# Shaping a nanobody against an archaeal kinase

Our target is a serine/threonine protein kinase from a Thermoprotei archaeon: MKINVAKWAKALCYPRCSEEELKARLRELEKLGVEELLEEGRSSIDGLKVLGKGCVGVVVVAVARGAKLALKARRTDADRESLLREAEMLKVANSLGIGPRLIGATRNFLATELIEGEVIEEWFQCNPDASELIRVMRELLWQCFKLDQAGLDHGELSRAGRHILVSKSGAPVIVDFESASLHRKPRNVTSLCQYFLIRGRAAERVVEALGLSDEDKRRVLRLLRDYKRGASEASLKALLRGLKLT

Here is the starting nanobody, numbered sequentially along the chain: EVQLLESGGGEVQPGGSLRLSCAASGFTISNYNMSWYRQAPGKQREWVSVITRNGATVYAESVKGRFTISRDNAKNTLYLQMSSLRAEDTAVYYCAKSGWGPGDDSGDDHLYWGQGTLVTVKP

Predicted starting complex, target first:
């Protein structure tokens, strides 16, 4: 394992930890087969480039078994003691073909497939054409339907801007299952529709590109109410038609 | 009219095995996420395992590799196969139904509980 500990400690143990905890975390990385950490990403911690920093963790690029991966390090001030539950939620999503592939997890680290692309918020800023937007939205709604059918609620899709990546191949990938639950009523389709239709940059681009009138939006709200009652494939297809995604 | 009736608890030696059953009525178990929880004396009820509607299984770290959740949809029954039991597994075990499934417009997040079955692992 070729990790410059002095350089990476501030990300691996953010915001701080004891020497003992850092040693324990380094042993966890050895168990995951992590060989090195790479300085890549658009976020930073005191000049150190990282993929992202959130309330629960810091995400960096790592190399394990000769391949790049995304490595989430649990923050020492996080409201949870482990990333293992998030890993289990991701495993459920993966069984449906959803989310980045789970590579491995420990108490303090979650290793997943590295998705090269942009957060969907930034993708909308690039003004995708209508056909590209329709394809991405349709695929996302089908993914959310599968999550709803499996009873897995993501929990953050009403504010999906940084919880969905659009890969370089144009495929949308739902990420960040730290708030997910198998016990809450799944609201993935309805939350994503809120993100697409209710104020904000995404909603402006969607309404413009698809030509949605106020009447269209009112019809979609009725279709969402119908979807919430049954969550059937038929009700999803009606919703897709109302959104002009067919 | 949702009913969940747990059975199969009892006393067992450390390292032993038990199989818990939960007979469900008033709903079809395959339409819901079905879970096991447990509550040790003086402690809060904690999640043990879930089987999702599509058959995926998830386990608490403390029981992973030792417990297996399963269901028999024809008998409308949930199971928990427990092996390599330890003293810390001593608890009342509860079957739980999620509050929502397709065709159920209740929309609440409440779990529906059985009355529980006691598992005692002798010291």
């Amino acid at each position: 394992m070729k990790i410059n500990v002095a350089k990476w400690a501030k990300a691996l143990c953010y915001p701080r930890c004891s020497e003992e905890e850092l040693k324990a975390r380094l042993r966890e990385l050895e168990k995951l087969g992590v060989e090195e950490l790479l300085e890549e990403g658009r976020s930073s911690i005191d000049g150190l480039k990282v993929l992202g920093k959130g309330c629960v963790g810091v995400v960096v690029v790592a190399v394990a078994r000769g391949a790049k991966l995304a490595l989430k390090a649990r923050r020492t001030d996080a409201d949870r003691e482990s990333l293992l539950r998030e890993a289990e939620m991701l495993k459920v999503a993966n069984s449906l073909g959803i989310g980045p592939r789970l590579i491995g997890a420990t108490r303090n680290f979650l290793a997943t497939e590295l998705i090269e692309g942009e957060v969907i918020e930034e993708w909308f800023q690039c003004n995708p054409d209508a056909s590209e937007l329709i394809r991405v939205m349709r695929e996302l709604l089908w993914q959310c339907f599968k999550l709803d059918q499996a009873g897995l609620d993501h929990g953050e899709l009403s504010r999906a801007g940084r919880h969905i990546l659009v890969s370089k191949s144009g495929a949308p990938v739902i990420v960040d299952f730290e708030s997910a639950s198998l016990h809450r009523k799944p609201r993935n389709v309805t939350s994503l529709c809120q993100y697409f239709l209710i104020r904000g940059r995404a909603a402006e681009r969607v309404v413009e590109a698809l030509g949605l009138s106020d009447e269209d939006k009112r019809r979609v709200l009725r279709l969402l109410r119908d979807y919430k009652r049954g969550a059937s494939e038929a009700s999803l297809k009606a919703l897709l038609r109302g959104l002009k995604l067919t | 009219e949702v009913q969940l009736l747990e059975s199969g608890g009892g006393e067992v030696q450390p390292g032993g095995s038990l199989r818990l059953s939960c007979a469900a009525s008033g709903f079809t178990i395959s339409n819901y996420n079905m879970s096991w929880y447990r509550q040790a004396p003086g402690k809060q009820r904690e999640w043990v395992s879930v089987i999702t509607r599509n058959g995926a299984t998830v386990y608490a770290e403390s029981v992973k590799g030792r417990f297996t959740i399963s269901r028999d949809n024809a008998k409308n029954t949930l199971y928990l196969q427990m092996s390599s039991l330890r003293a810390e597994d001593t608890a009342v075990y509860y079957c739980a139904k999620s509050g929502w499934g397709p065709g159920d417009d209740s929309g609440d997040d409440h779990l529906y509980w059985g009355q529980g079955t006691l598992v005692t692992v002798k010291p």

Every structure and binding outcome we discuss is a computed prediction, not a measurement.

## The CDR3 loop

We begin with D105S/H110P, two mutations in the binder's CDR3. Neither Asp105 nor His110 keeps a steady contact with the target. With this candidate, binding is expected to increase greatly over the starting design. It becomes the template, our name for the best design so far, on which each new candidate is built.

Ser105 and Pro110 make no lasting contact either, but the binder settles differently. Its Asn33 now rests against target Leu182, its Arg53 hydrogen-bonds to the backbone of target Asp148, and its Asn54 meets target Ala150. Proline may restrict the loop's shape, or removing a charge may help; we cannot separate the two mutations.

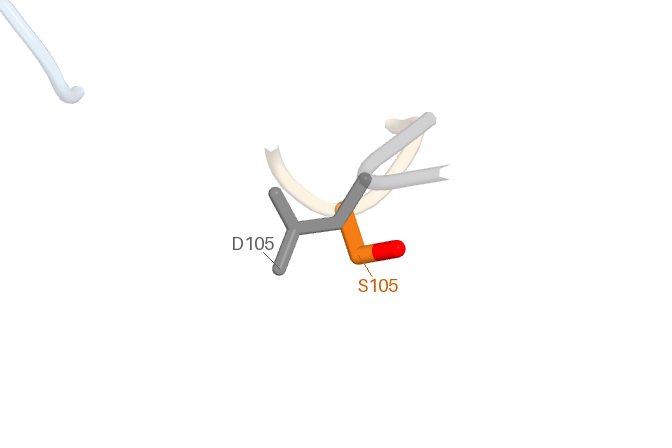
D105S, with the old binder laid onto the new pose, the old side chain gray and the new one orange; target residues, blue in close-ups, are too distant to draw here. In every panel, a dashed line is a polar contact in that particular model; a bond that most other predictions lack is treated as absent in the text.

## Where CDR2 and CDR3 meet the target

Next is T52I/W100Y. In the binder's CDR2, Thr52 sits against target Ala150. In its CDR3, Trp100 lies on target Lys185 and Pro186 and shares a backbone-to-backbone hydrogen bond with target His183. If tested, this candidate should come out far behind the template. No reliable bound pose emerges. Isoleucine may crowd its site, or tyrosine may cover too little of tryptophan's surface.

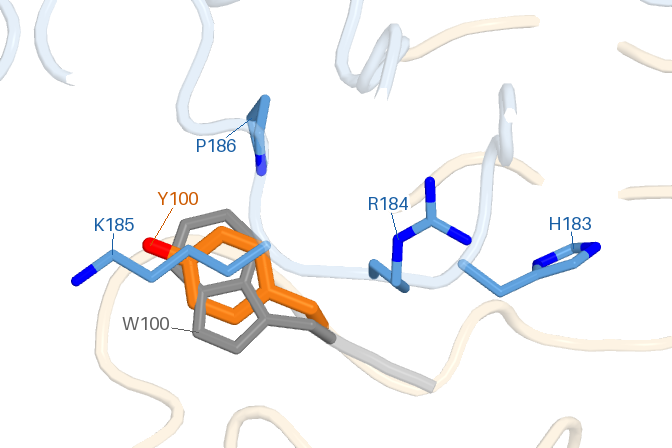
W100Y beside target His183, Arg184, Lys185 and Pro186.

Now consider V58F/D108Q. The binder's Val58, in CDR2, nestles against Lys91 and Val92 on a target helix, while its Asp108, in CDR3, only grazes target Arg184. Set against the template, this candidate's predicted binding is far inferior. The binder cannot be placed with confidence. A phenyl ring may be too bulky beside the helix, although the lost negative charge could also matter.

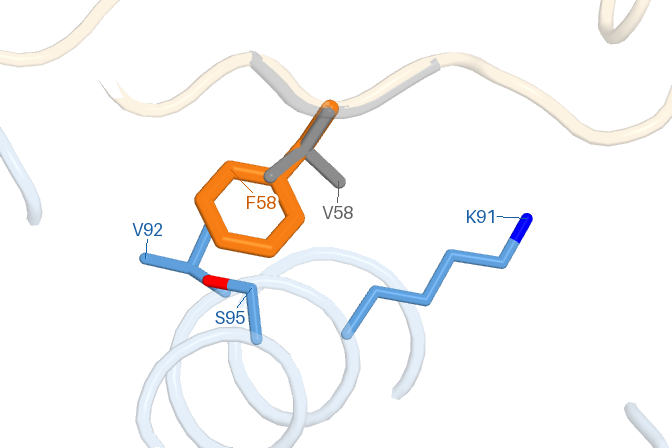
V58F laid onto the earlier design's pose, with target Lys91, Val92 and Ser95.

What about R53F? Arg53, in the binder's CDR2, hydrogen-bonds to the backbone of target Asp148 and Gln149. This mutation is likely a setback for predicted binding.

Phe53 lies against target Gln149, Ala150 and Gly151. The binder gains hydrogen bonds from Asn54 to the backbone of target Gln149 and from Gly99 to that of target His183, while its Asn33 stops packing against target Leu182. These new contacts apparently do not repay the loss of arginine's hydrogen bonds, which a phenyl ring cannot donate.

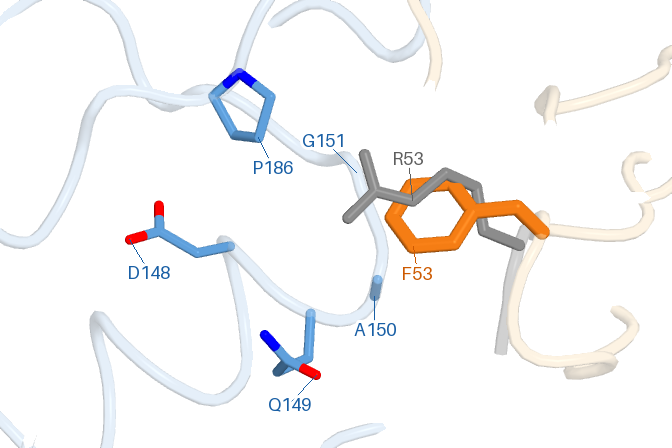
R53F among target Asp148, Gln149, Ala150, Gly151 and Pro186.

S98V takes us to the start of the binder's CDR3, where Ser98 tucks against target His183. Once valine is in place, binding is expected to fall sharply relative to the template. We get no dependable pose to inspect. The site may lack room for a branched side chain, or it may favor serine's polar hydroxyl.

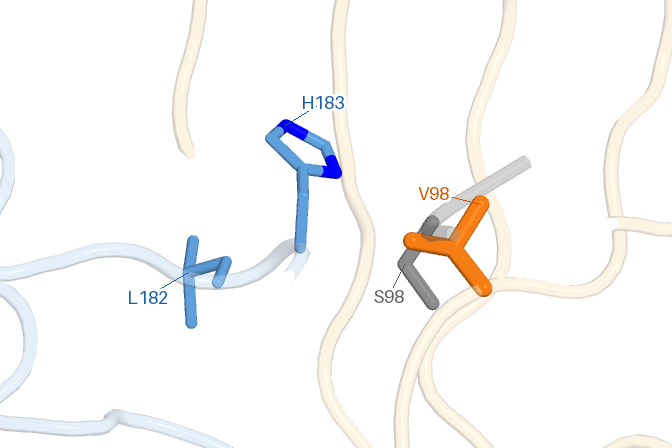
S98V next to target Leu182 and His183.

With V58W, we return to the binder's valine on target Lys91 and Val92, this time changing it alone. In a test, the candidate should finish well behind the template. It has no convincing bound arrangement. Both candidates with an aromatic ring here fare poorly, which suggests that the helix leaves room only for a compact side chain.

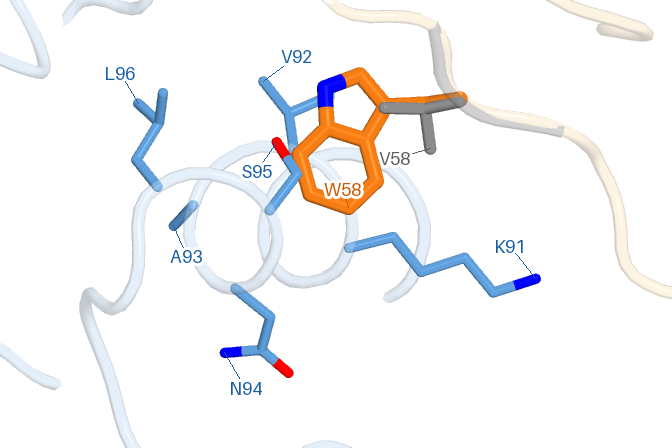
V58W laid onto the earlier design's pose, alongside target Lys91 through Leu96.

Our next candidate is Y59K/W100Y. The binder's Tyr59, in CDR2, hydrogen-bonds through its backbone to target Lys91, and its Trp100 engages target His183, Lys185 and Pro186. Compared with the template, its computed binding proves much weaker. The pose is again uncertain. Both candidates containing W100Y have lost ground, but neither isolates it. Lysine could keep the backbone bond in principle, yet it would bring a positive charge near target Lys91.

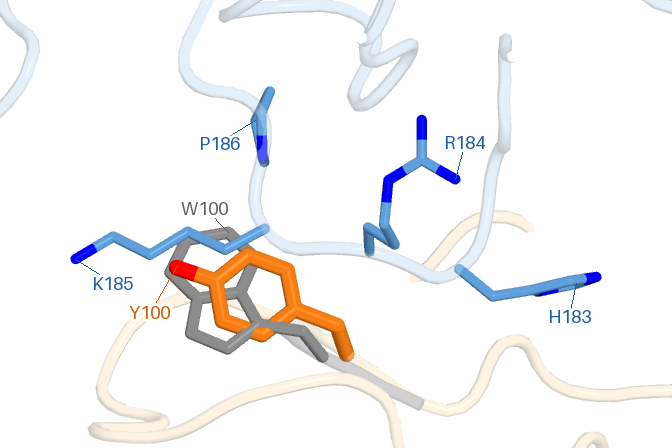
W100Y with the target stretch from His183 to Pro186.

T52W/W100D puts a tryptophan where the binder's Thr52 meets target Ala150, and removes the one lying on target Lys185 and Pro186. The prediction makes this a likely major setback. No trustworthy complex appears, so we can only infer why. Tryptophan may overfill the threonine's site, while aspartate, despite the positive charges nearby, offers little of a ring's packing surface.

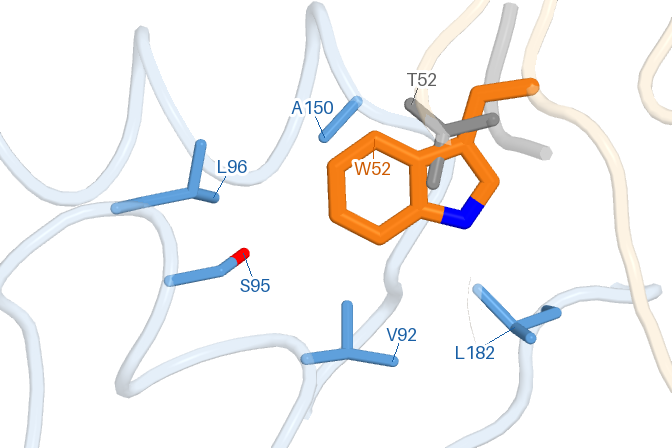
T52W with target Val92, Ser95, Leu96, Ala150 and Leu182.

## Along the target loop from His183 to Arg187

Let us turn to L111D. Leu111, near the end of the binder's CDR3, leans on target His183. With aspartate there, we expect binding to decrease relative to the template.

Asp111 finds no steady partner. The binder's framework Tyr37 gains a hydrogen bond to target His183, but its Ser98 loses its packing on that histidine, and its Trp100 loses the backbone bond to it. The bond from binder Tyr59 to target Lys91 goes too. Leucine's nonpolar contact probably helps seat the wider interface.

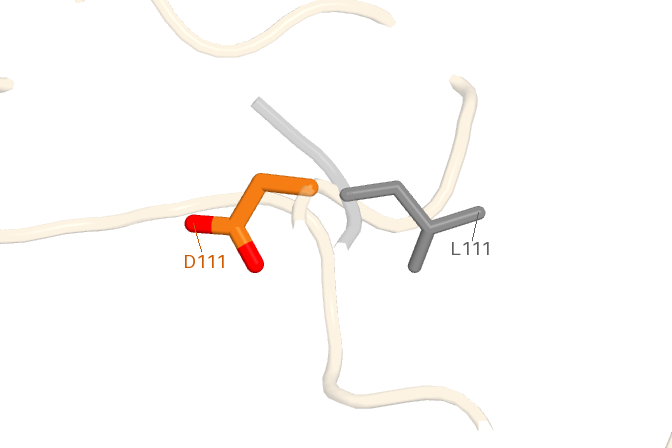
L111D, with the old binder laid onto the new pose and no target residue near enough to draw.

Now take S106D, in the middle of the binder's CDR3, where Ser106 has no persistent contact with the target. If tested, this candidate should come out ahead of the template. Asp106 forms a salt bridge with target Lys185. That target loop also carries Arg184 and Arg187, so a negative charge plausibly suits it, and no existing contact has to be sacrificed. S106D joins D105S/H110P in the template.

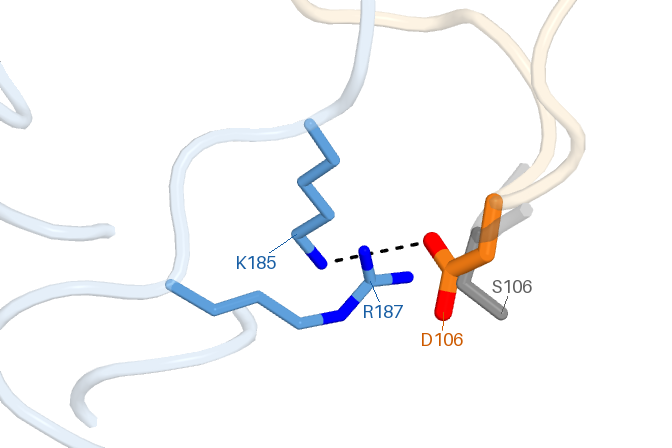
S106D with target Lys185 and Arg187.

W100T changes the binder's Trp100 on its own. In the current template, this residue spreads across target Arg184, Lys185 and Pro186 and keeps its backbone bond to target His183. Against that template, the candidate's modelled binding is far inferior. It yields no well-defined pose, and here we can attribute the loss to this position. Threonine has the same backbone groups, so the missing broad ring is the likely cause, consistent with the tyrosine and aspartate candidates.

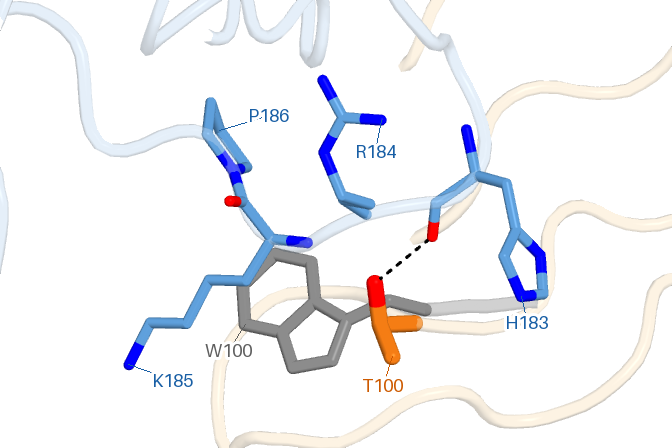
W100T alongside target His183, Arg184, Lys185 and Pro186.

## CDR2 against the target's helices

Consider R53K/Y59V. The binder's Arg53 bonds to the backbone of target Asp148 and Gln149, and the backbone of its Tyr59 bonds to target Lys91. This pair is likely a large step back in predicted binding. We have no secure pose to examine. Lysine keeps the charge but lacks arginine's reach and spread of hydrogen-bond donors, while valine might disturb the local backbone. Either or both could be responsible.

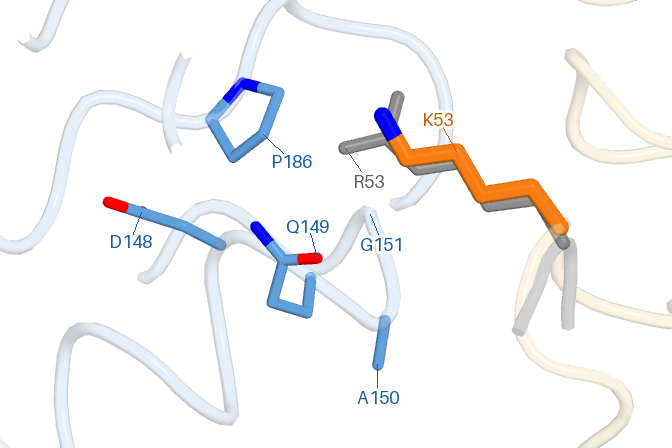
R53K with target Asp148 through Gly151, and Pro186.

T52V replaces a hydroxyl with a methyl group where the binder's Thr52 touches target Ala150. After this mutation, binding is expected to stay level with the template, which we keep. Val52 holds the same contact, although binder Asn54 no longer packs against target Gln149. The hydroxyl therefore seems dispensable. Size may matter more, which would fit the isoleucine and tryptophan candidates, though both of those also lack Trp100.

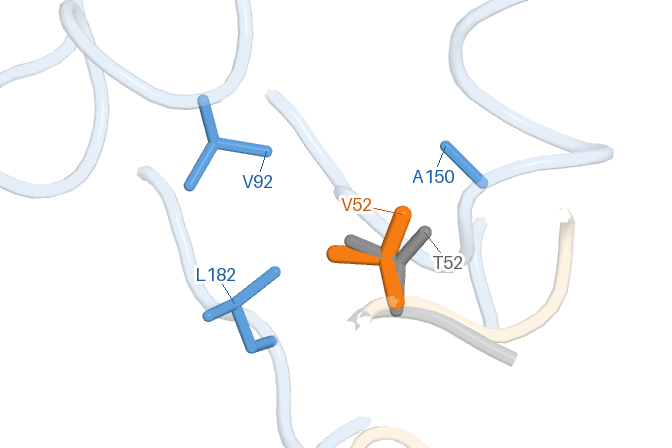
T52V near target Val92, Ala150 and Leu182.

## The edges of the interface

Next comes G99R/D104S, both in the binder's CDR3. Gly99 just brushes target His183, and Asp104 has no stable partner on the target. Put to the test, this candidate should trail the template. Arg99 packs against target His183 and hydrogen-bonds to it through its own backbone, so the contacts do not explain the decline. Possibly, making CDR3 more positive is unfavorable beside a basic target loop.

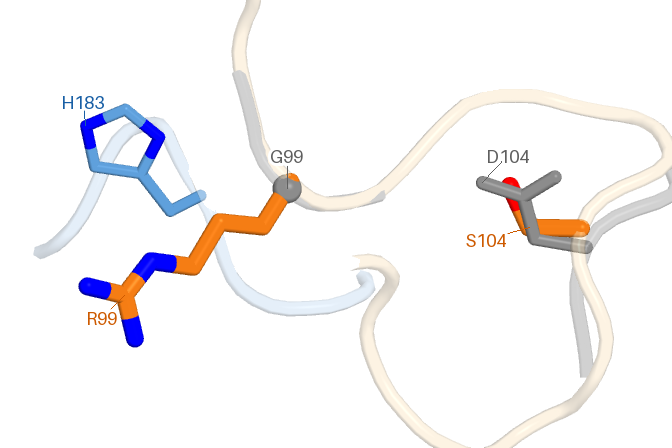
G99R/D104S with target His183.

In N54R/D109L, we replace the binder's Asn54, which rests on target Gln149 and Ala150, and its Asp109, which lightly touches target His183. Beside the template, the candidate's predicted binding is much poorer. Its position on the target is unresolved. Arginine may be too long for this part of CDR2, or leucine may unsettle CDR3, and we cannot assign the loss to either.

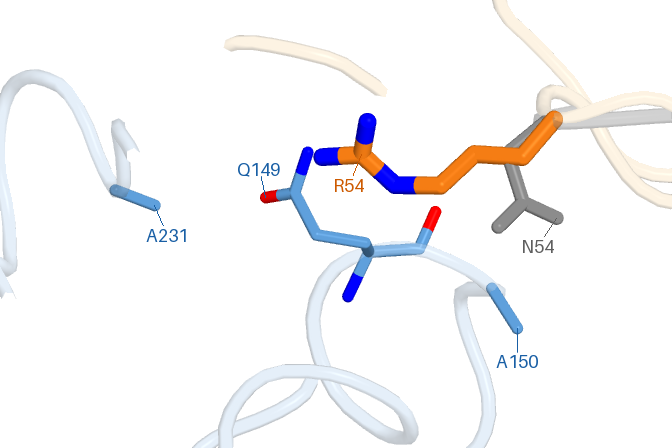
N54R laid onto the earlier design's pose, with target Gln149, Ala150 and Ala231.

Now consider A56V/D109N. Ala56, in the binder's CDR2, skims target Ser95, and its Asp109 makes that same light contact with target His183. By prediction, this pair is likely an improvement, and both mutations enter the template.

Val56 grazes target Ser95 and now Leu96, Asn109 still only brushes target His183, and binder Val50 loses its packing against target Leu182. These small changes do not clearly explain the gain. Extra nonpolar surface near the helix may help, as may a neutral amide in CDR3, but neither mutation is tried alone.

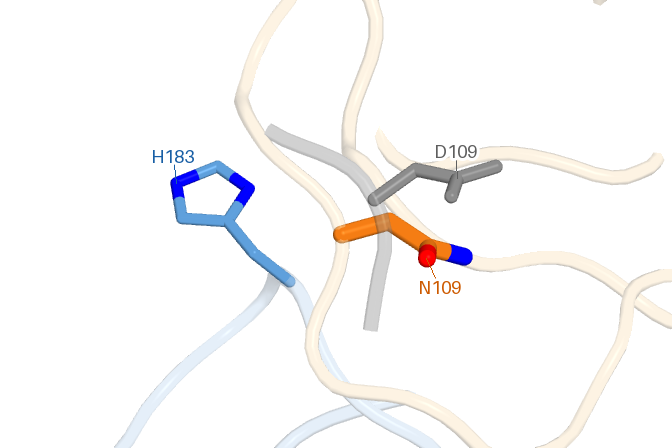
D109N beside target His183.

## The interface as a whole

Our best design carries A56V/D105S/S106D/D109N/H110P. It is predicted to bind far better than the start, and its interface is modelled with confidence.

Here is its sequence: EVQLLESGGGEVQPGGSLRLSCAASGFTISNYNMSWYRQAPGKQREWVSVITRNGVTVYAESVKGRFTISRDNAKNTLYLQMSSLRAEDTAVYYCAKSGWGPGDSDGDNPLYWGQGTLVTVKP

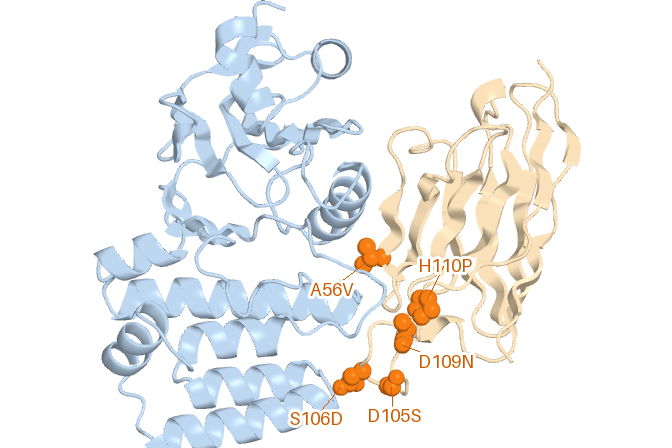
The whole final complex, with the target pale blue, the binder pale orange and the side chains that differ from the start as orange spheres.

So what does this target want? Along its basic loop, the predictions favor a broad aromatic ring and a well-placed acid. The binder's Trp100 covers target Arg184, Lys185 and Pro186, while its Asp106 forms salt bridges with target Lys185 and, in the final design, Arg187. Around target His183, they favor the binder's small Ser98 and nonpolar Leu111. Ser105 and Pro110 are favored as a pair, apparently acting indirectly, and Val56 and Asn109 as another pair at the binder's edges.

Against the helices, the predictions favor compact binder residues: Val58 on target Lys91 and Val92, and threonine or valine at position 52 on target Ala150. They also favor keeping binder Arg53 to reach the backbone of target Asp148. The binder's Asn33 bonds to the backbone of target Gly151 and Leu182, and its framework Trp47 meets target Glu88 and Lys91, though no candidate varies either.

The predictions steer us away from aromatic bulk at binder position 58, valine at 98, a small replacement for Trp100, and trading Arg53's hydrogen bonds for a phenyl ring. They favor adding an acid where it can reach a positive partner, as at 106, but not where it displaces a packing residue, as at 111.